Researcher: The target is a HicA family toxin of a type II toxin-antitoxin system, from an Anaerolineales bacterium.

Target sequence: MTQQEKLRRRLEQTPKTIRFEDIDRLLKAHGFQVRQPRSGSSHHFYKRGRIAVSVPRRRPYVLPIYVKLVLEAIDRAEKEANDD

Starting nanobody, numbered sequentially along the chain: QVQLVESGGGLVQAGGSLRLSCAASGFTVSINVMAWYRQAPGKEREWVAAINVSDGDTRYADSVKGRFTISRDNAKNTVYLQMNSLKPEDTAVYYCNVDALINADYAYEYWGQGTQVTVSA

Co-folded model of the target and the binder:
């Protein structure tokens, strides 16, 4: 199992213990480009094609609702690439 | 221009109920996530509940699960927190938080001013 696949599985199985750095690594591995947060924002914006997701940096862990949004964004982006 | 206004706080006895509202105005772009946080005196601010605006999915902190319900009214751009079976430990200032996509290139996080909830024993 690749490091990417192991990381994705952690997001699926233990969403309450996912660090922002893991989210960032997984999104970048799936071809998302990050844009710097604007002044005063904790949110990092990730985009691949038409698919976008915004993720706030939180310590020690990202909120589970955003972990779900990230997984959905990755799935949509991979599906779009395969269907084209 | 962007405003979040919380209301519905107050003093209530343990076991009672309150309903908080957060009215969002001035948004010309899509709201992504609406959430409630709370901060008790001497404690760090903690997340309470969140709702995904697009599909209605809801998530709750373990300490409030089964007692609190987050919901929204798209027609008014308003999110609610129904708080039942209140405990003294729920005493805090409750803050509304909105994650909005301003355009295709960035997102912003917005906070309300807070509303006090006090639960007496």
């Amino acid at each position: 199992m690749t490091q990417q696949e192991k990381l994705r599985r952690r997001l699926e199985q233990t969403p309450k213990t996912i660090r922002f750095e893991d989210i960032d690594r997984l999104l970048k591995a799936h071809g998302f480009q990050v844009r710097q947060p604007r002044s005063g924002s904790s949110h990092h914006f990730y985009k691949r094609g038409r698919i976008a997701v915004s993720v706030p940096r939180r310590r020690p862990y990202v909120l589970p609702i955003y972990v779900k949004l990230v997984l959905e964004a990755i799935d949509r982006a991979e599906k779009e690439a395969n269907d084209d | 221009q962007v405003q979040l206004v919380e209301s519905g706080g107050g003093l209530v006895q343990a076991g009672g109920s309150l309903r908080l509202s957060c009215a969002a105005s001035g948004f010309t772009v899509s709201i992504n996530v609406m959430a409630w946080y709370r901060q008790a005196p001497g404690k760090e601010r903690e997340w309470v509940a969140a709702i995904n605006v697009s599909d209605g999915d809801t998530r709750y902190a373990d300490s409030v699960k089964g007692r609190f319900t987050i919901s929204r009214d798209n027609a008014k751009n308003t999110v609610y927190l129904q708080m039942n079976s209140l405990k003294p430990e729920d005493t805090a200032v409750y803050y509304c938080n909105v994650d909005a996509l301003i355009n295709a290139d960035y997102a912003y996080e917005y906070w309300g001013q807070g509303t006090q909830v006090t639960v007496s024993a």

Modeller: All structures and outcomes here are computed predictions, not measurements.

Researcher: What happens in the first trial, with binder Ile51 to Phe in CDR2 and Glu109 to His in CDR3?

Modeller: Predicted affinity decreases. Neither the starting design nor this variant docks convincingly, so contacts cannot explain why. The start remains the parent.

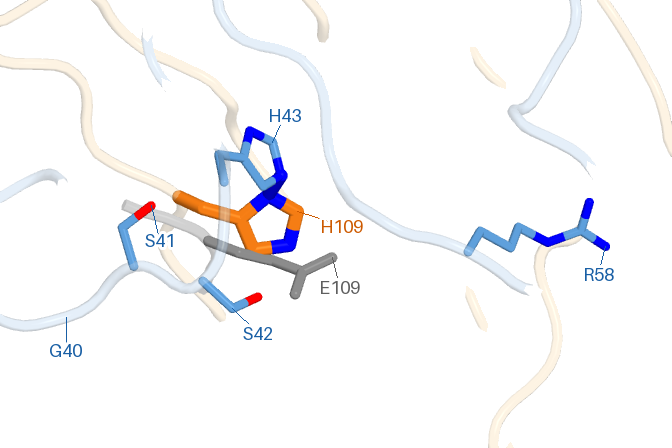
Glu109 to His, with target Ser41, His43 and Arg58 (old side chain gray, new orange, target residues blue). Throughout, dashed lines are the polar contacts of just the one model drawn; some don't hold up in repeat predictions, and the text doesn't count them.

Researcher: And Asp99 to His with Tyr106 to Trp, both in CDR3?

Modeller: These also decrease predicted affinity. Both side chains grow, but the binding mode remains undefined.

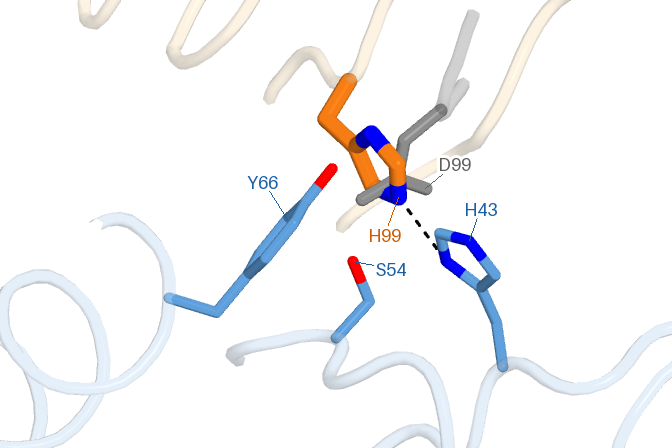
Asp99 to His, with target His43, Ser54 and Tyr66.

Researcher: What about Asp99 to Lys with Tyr108 to Glu?

Modeller: Predicted affinity falls. Moving charges around CDR3 produces no dependable placement to interpret.

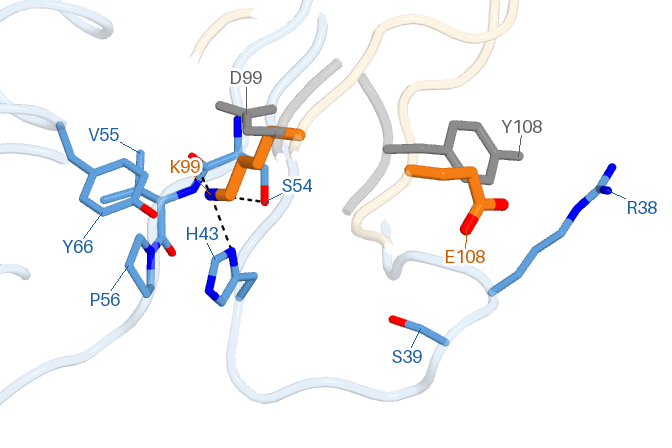
Asp99 to Lys and Tyr108 to Glu, with the old binder laid onto the new pose and target Arg38, His43 and Tyr66.

Researcher: Suppose CDR3 takes Asn97 to Met, Asp99 to Gln, Leu101 to His and Asp105 to Gln?

Modeller: The result is lower predicted affinity. The loop loses two negative charges, and its position on the target is still uncertain.

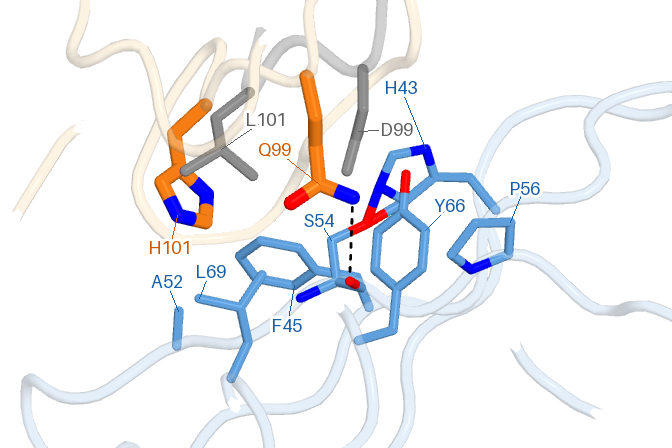
Asp99 to Gln and Leu101 to His, with target His43, Phe45 and Ser54.

Researcher: And Asp55 to Glu in CDR2, with Asn103 to Asp, Ala104 to Pro and Asp105 to Thr in CDR3?

Modeller: Predicted affinity decreases, again without a reliable complex to suggest a cause.

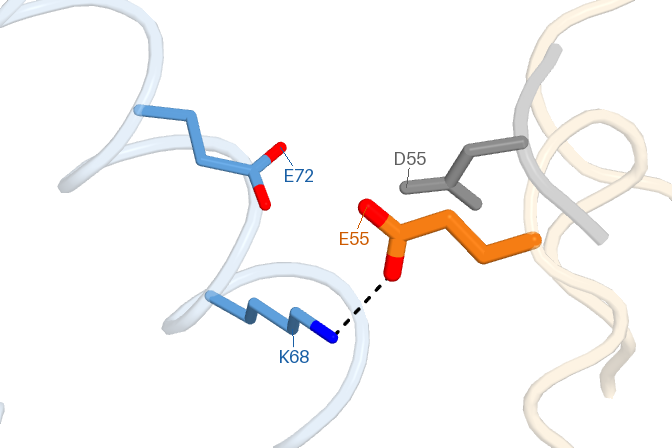
Asp55 to Glu, with target Lys68 and Glu72.

Researcher: How about Arg59 to Phe in CDR2 and Ala104 to Leu?

Modeller: Predicted affinity increases, and a credible pose appears. Phe59 rests against Pro64 and Ile65 on a target helix. Leu104 lies against target Arg50, while its backbone hydrogen-bonds to target Lys47. An aromatic ring plausibly suits that nonpolar helical patch better than a charged arginine, though either change could be responsible. This becomes the parent.

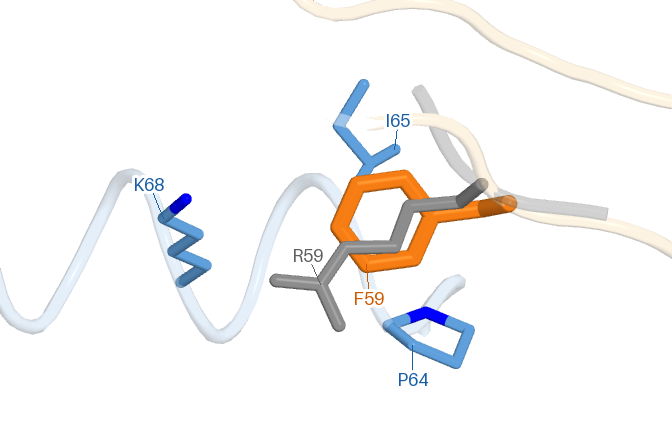
Arg59 to Phe, with target Pro64, Ile65 and Lys68.

Researcher: From there, Phe59 to Asn and Asp105 to Ser?

Modeller: Predicted affinity drops, and the docking becomes uncertain. In the parent, Phe59 covers target Pro64 and Ile65, and the backbone of Asp105 bonds to target Arg35. A small, polar asparagine is probably a poor substitute for the ring.

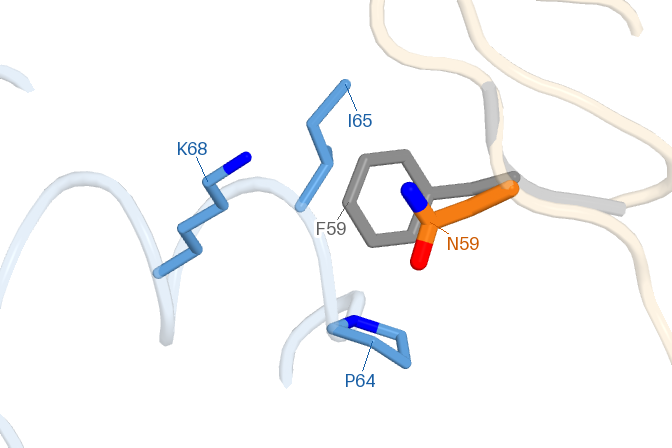
Phe59 to Asn, with target Pro64, Ile65 and Lys68.

Researcher: What do Asp99 to Met and Leu104 to Arg do?

Modeller: They decrease predicted affinity and leave no trustworthy pose. Methionine cannot reproduce the hydrogen bonds from Asp99 to target His43 and Tyr66, and arginine would put positive charge near target Lys47 and Arg50. Either might matter.

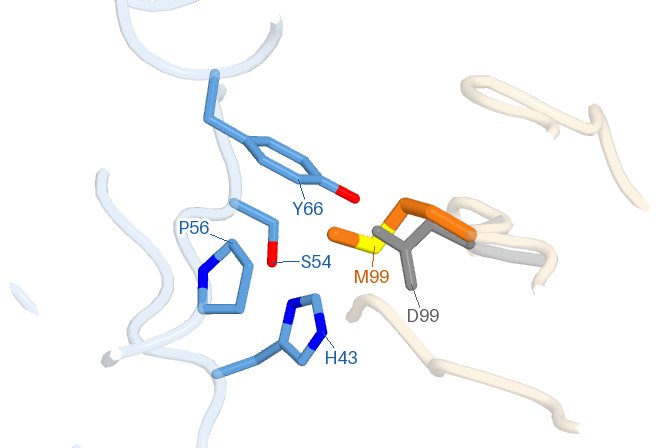
Asp99 to Met, with target His43, Ser54 and Tyr66.

Researcher: And Asn32 to Gln in CDR1 with Asp57 to Glu in CDR2?

Modeller: Predicted affinity increases greatly. Each side chain gains one carbon. Asn32 only grazed target Leu69, whereas Gln32 packs against it and hydrogen-bonds to the backbone of Ser54, on a target strand. Glu57 keeps the salt bridge to target Lys68, although it sits near the like-charged target Glu72. Binder Asp99 also gains a hydrogen bond to target Ser54, and binder Leu101 settles against that serine. The glutamine's extra reach is a plausible explanation, but it is not tested alone. Both changes carry forward.

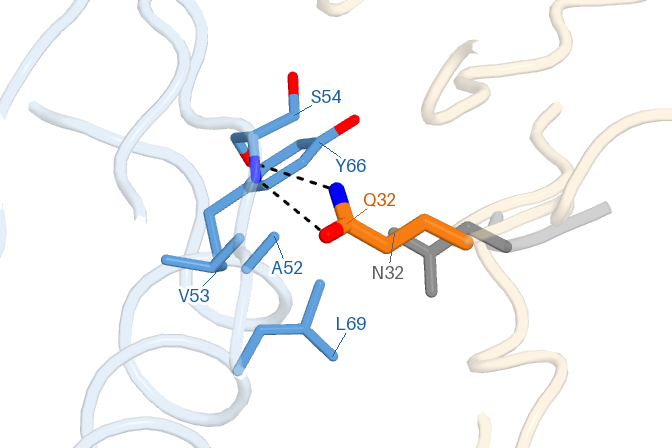
Asn32 to Gln, with target Ser54, Tyr66 and Leu69.

Researcher: What about Asp105 to Tyr and Glu109 to Lys?

Modeller: Predicted affinity goes down. Asp105 makes a salt bridge and a backbone hydrogen bond with target Arg35, but tyrosine merely brushes that area. Lys109 still contacts target His43 and adds target Pro56. The bonds from binder Asp99 to target Ser54 and binder Leu104 to target Lys47 also vanish. Removing two acids probably suits this basic surface poorly.

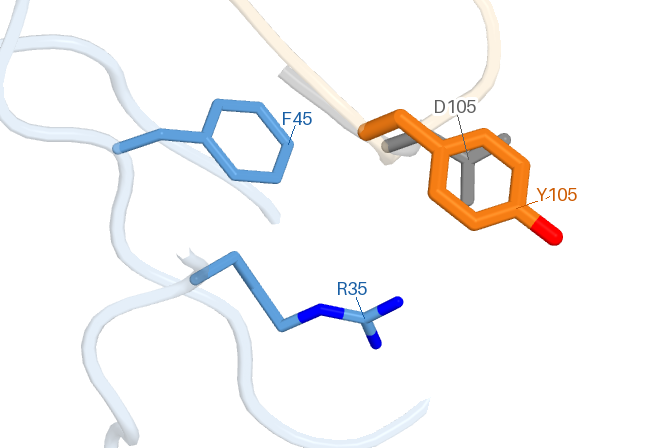
Asp105 to Tyr, with target Arg35 and Phe45.

Researcher: Next, Gln32 to Phe, Asn52 to Tyr, Phe59 to Val and Glu109 to Leu?

Modeller: Predicted affinity decreases sharply, and no clear binding mode survives. Phenylalanine cannot make Gln32's hydrogen bond, tyrosine may crowd target Ile65 where Asn52 sat, and valine offers the helix less surface than Phe59. Glu109's contact with target His43 is also affected, so the causes cannot be separated.

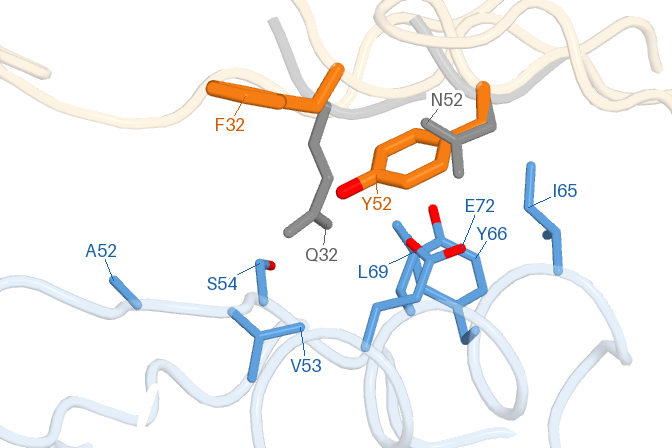
Gln32 to Phe and Asn52 to Tyr, with the variant laid onto the parent's pose and target Ser54, Ile65 and Leu69.

Researcher: And Gln32 to His with Tyr106 to Val?

Modeller: There is a large decrease in predicted affinity. His32 lacks the bond to the target Ser54 backbone and hardly reaches target Leu69. Val106 gives up tyrosine's packing on target Arg38. Binder Asp99 and Leu101 also lose contact with target Ser54, and a new salt bridge from binder Asp105 to target Lys47 does not compensate. Both rings tried at binder position 32 accompany large losses, suggesting that a flexible amide fits better.

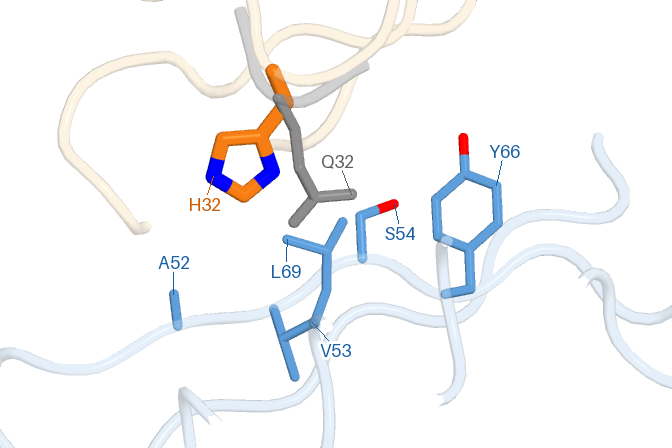
Gln32 to His, with target Ser54, Tyr66 and Leu69.

Researcher: How do Asn52 to Ser and Phe59 to Arg fare?

Modeller: Predicted affinity decreases. Ser52 still contacts target Ile65. Arg59 retains target Pro64 and Ile65 but loses the ring's contact with target Lys68, and binder Glu57 loses its salt bridge to that lysine. The added positive charge may disturb this pairing, even though binder Glu109 gains a hydrogen bond to target His43.

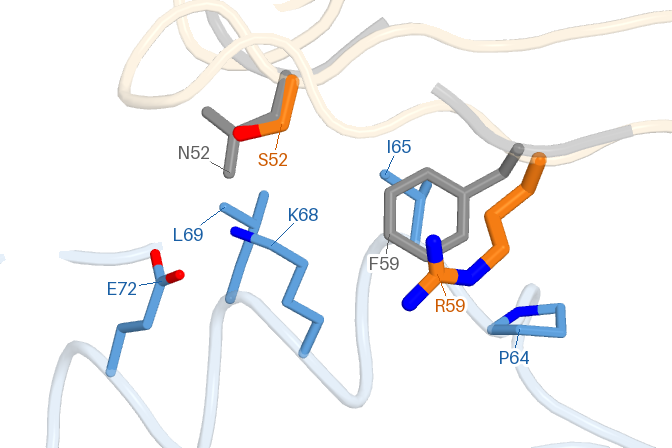
Phe59 to Arg and Asn52 to Ser, with target Pro64, Ile65 and Lys68.

Researcher: What about Ile51 to Val, Leu101 to Trp, Tyr106 to Phe and Tyr108 to Glu?

Modeller: Together they lower predicted affinity. Binder position 51 stays peripheral. Trp101 keeps leucine's contacts with target Phe45, Ala52 and Ser54, and adds target Val53. However, Phe106 no longer lies against target Arg38, Glu108 only skims it, and binder Asp105 loses its backbone bond to target Arg35. The bulkier tryptophan or the missing Tyr106 hydroxyl may shift the loop.

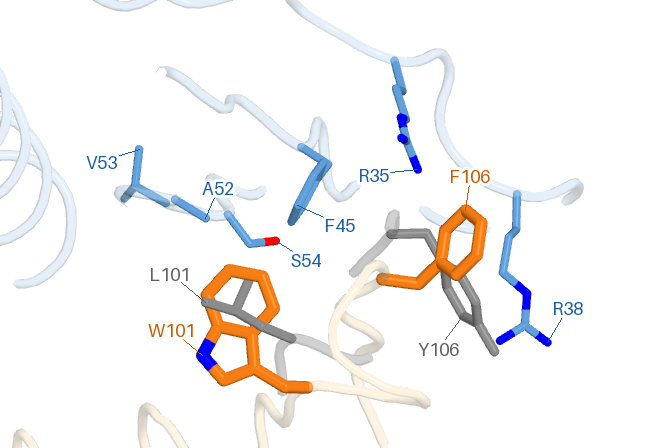
Leu101 to Trp and Tyr106 to Phe, with target Arg35, Arg38, Phe45 and Ala52.

Researcher: And Asp99 to Thr with Leu104 to Ala?

Modeller: Predicted affinity declines. Thr99 keeps the hydrogen bond to target Tyr66 and contacts target His43, but drops the bond to target Ser54. Ala104 preserves the backbone bond to target Lys47. Binder Tyr108 gains contact with target Arg38, while binder Leu101 comes away from target Ala52 and Ser54, which may reflect a looser fit along the strand.

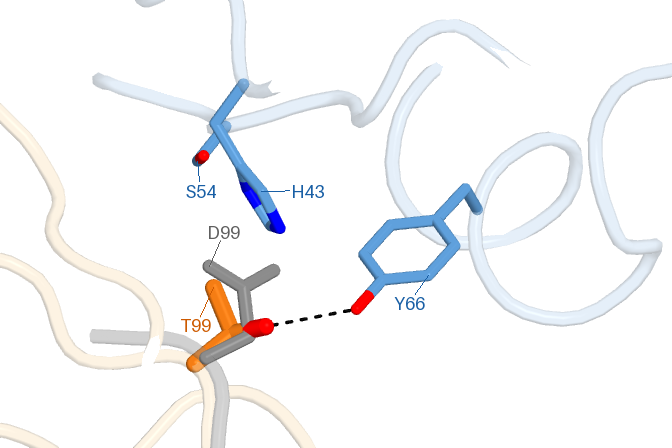
Asp99 to Thr, with target His43, Ser54 and Tyr66.

Researcher: What comes of Asp55 to Gly and Leu104 to Ser?

Modeller: A decrease in predicted affinity. Glycine removes a negative charge near target Glu72, and Ser104 keeps the backbone bond to target Lys47, so the contacts do not explain the loss.

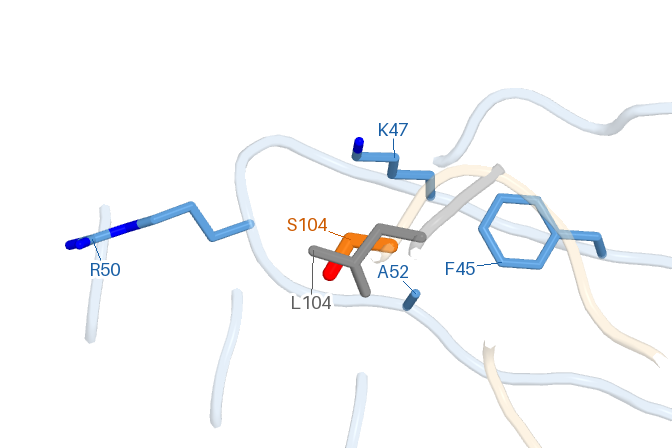
Leu104 to Ser, with target Phe45, Lys47 and Arg50.

Researcher: And Asn52 to Ala with Tyr108 to Glu?

Modeller: Predicted affinity increases. Ala52 keeps the contact with target Ile65 and adds target Lys68, perhaps because a small nonpolar group lets the helix approach. Tyr108 had no lasting partner, whereas Glu108 forms a salt bridge with Arg38 in a target loop. Binder Ser54 now hydrogen-bonds to target Glu72 and binder Leu101 reaches target Val53, while binder Asp99 loses its bond to target Ser54. Glu108 also appears in two losing variants, so any benefit seems to depend on context. This is the new parent.

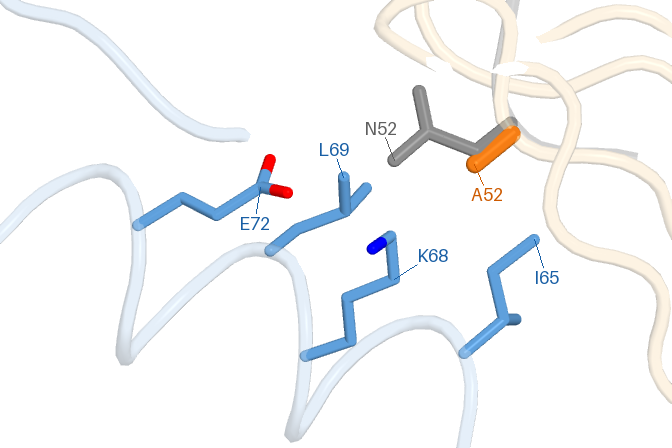
Asn52 to Ala, with target Ile65, Lys68 and Glu72.

Researcher: What about Val29 to Gly in CDR1, Val53 to Pro in CDR2, and Asp99 to Val and Asn103 to Gly in CDR3?

Modeller: Predicted affinity rises. Binder positions 29, 53 and 103 make no persistent target contact before or after, so any effect probably comes through loop shape. Val99 stays against target His43 but gives up aspartate's hydrogen bonds to it and to target Tyr66. Binder Leu104 gains packing on target Lys47, and binder Glu109 hydrogen-bonds to target His43, possibly replacing Asp99 there. Binder Ser54 loses its bond to target Glu72, and binder Leu101 leaves target Phe45 and Val53. These mixed contacts do not clearly explain the gain. All four changes are kept.

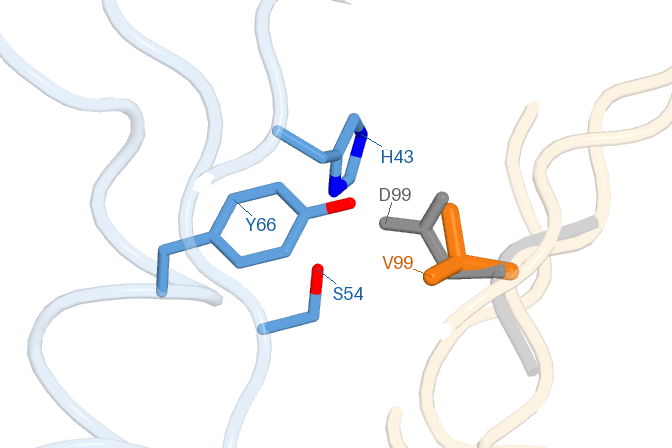
Asp99 to Val, with target His43, Ser54 and Tyr66.

Researcher: Which design is best overall?

Modeller: That last variant, with a confidently modelled interface and far higher predicted affinity than the start: QVQLVESGGGLVQAGGSLRLSCAASGFTGSIQVMAWYRQAPGKEREWVAAIAPSDGETFYADSVKGRFTISRDNAKNTVYLQMNSLKPEDTAVYYCNVVALIGLDYAEEYWGQGTQVTVSA

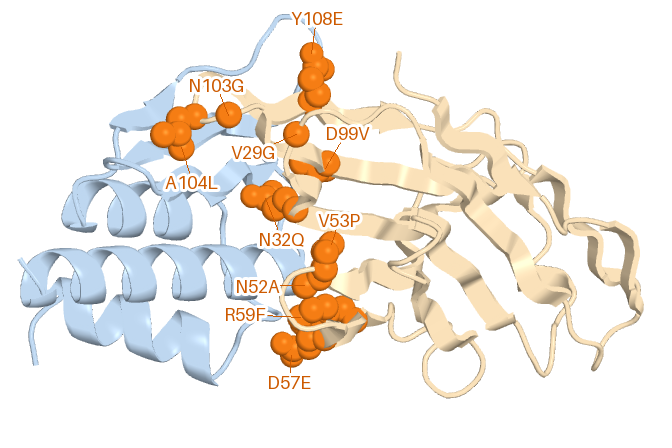
The final complex, with the target pale blue, the binder pale orange and side chains that differ from the start as orange spheres.

Researcher: So what does this target want from a binder?

Modeller: The predictions favor nonpolar cover for the target helix around Pro64, Ile65 and Tyr66. The binder supplies an aromatic Phe59 and small Val33, Ala50 and Ala52, with framework Trp47 on neighbouring target Leu63. They also favor glutamine at binder position 32, long enough to bond to the target Ser54 backbone while touching target Leu69.

In CDR3, aliphatic side chains are favored: Val99 on target His43, Leu101 on target Ala52, and Leu104 along target Lys47 and Arg50. Acids supply much of the rest. Binder Asp55 and Glu57 pair with target Lys68, Glu108 with target Arg38, and Asp62 with target Lys16. Binder Glu109 hydrogen-bonds to target His43, and the Asp105 backbone to target Arg35.

The predictions argue against rings at binder position 32, replacing Phe59, shrinking Leu104, replacing Tyr106, or adding positive charge beside the target's lysines and arginines. Every trial combines changes, so each preference for a single residue remains an inference.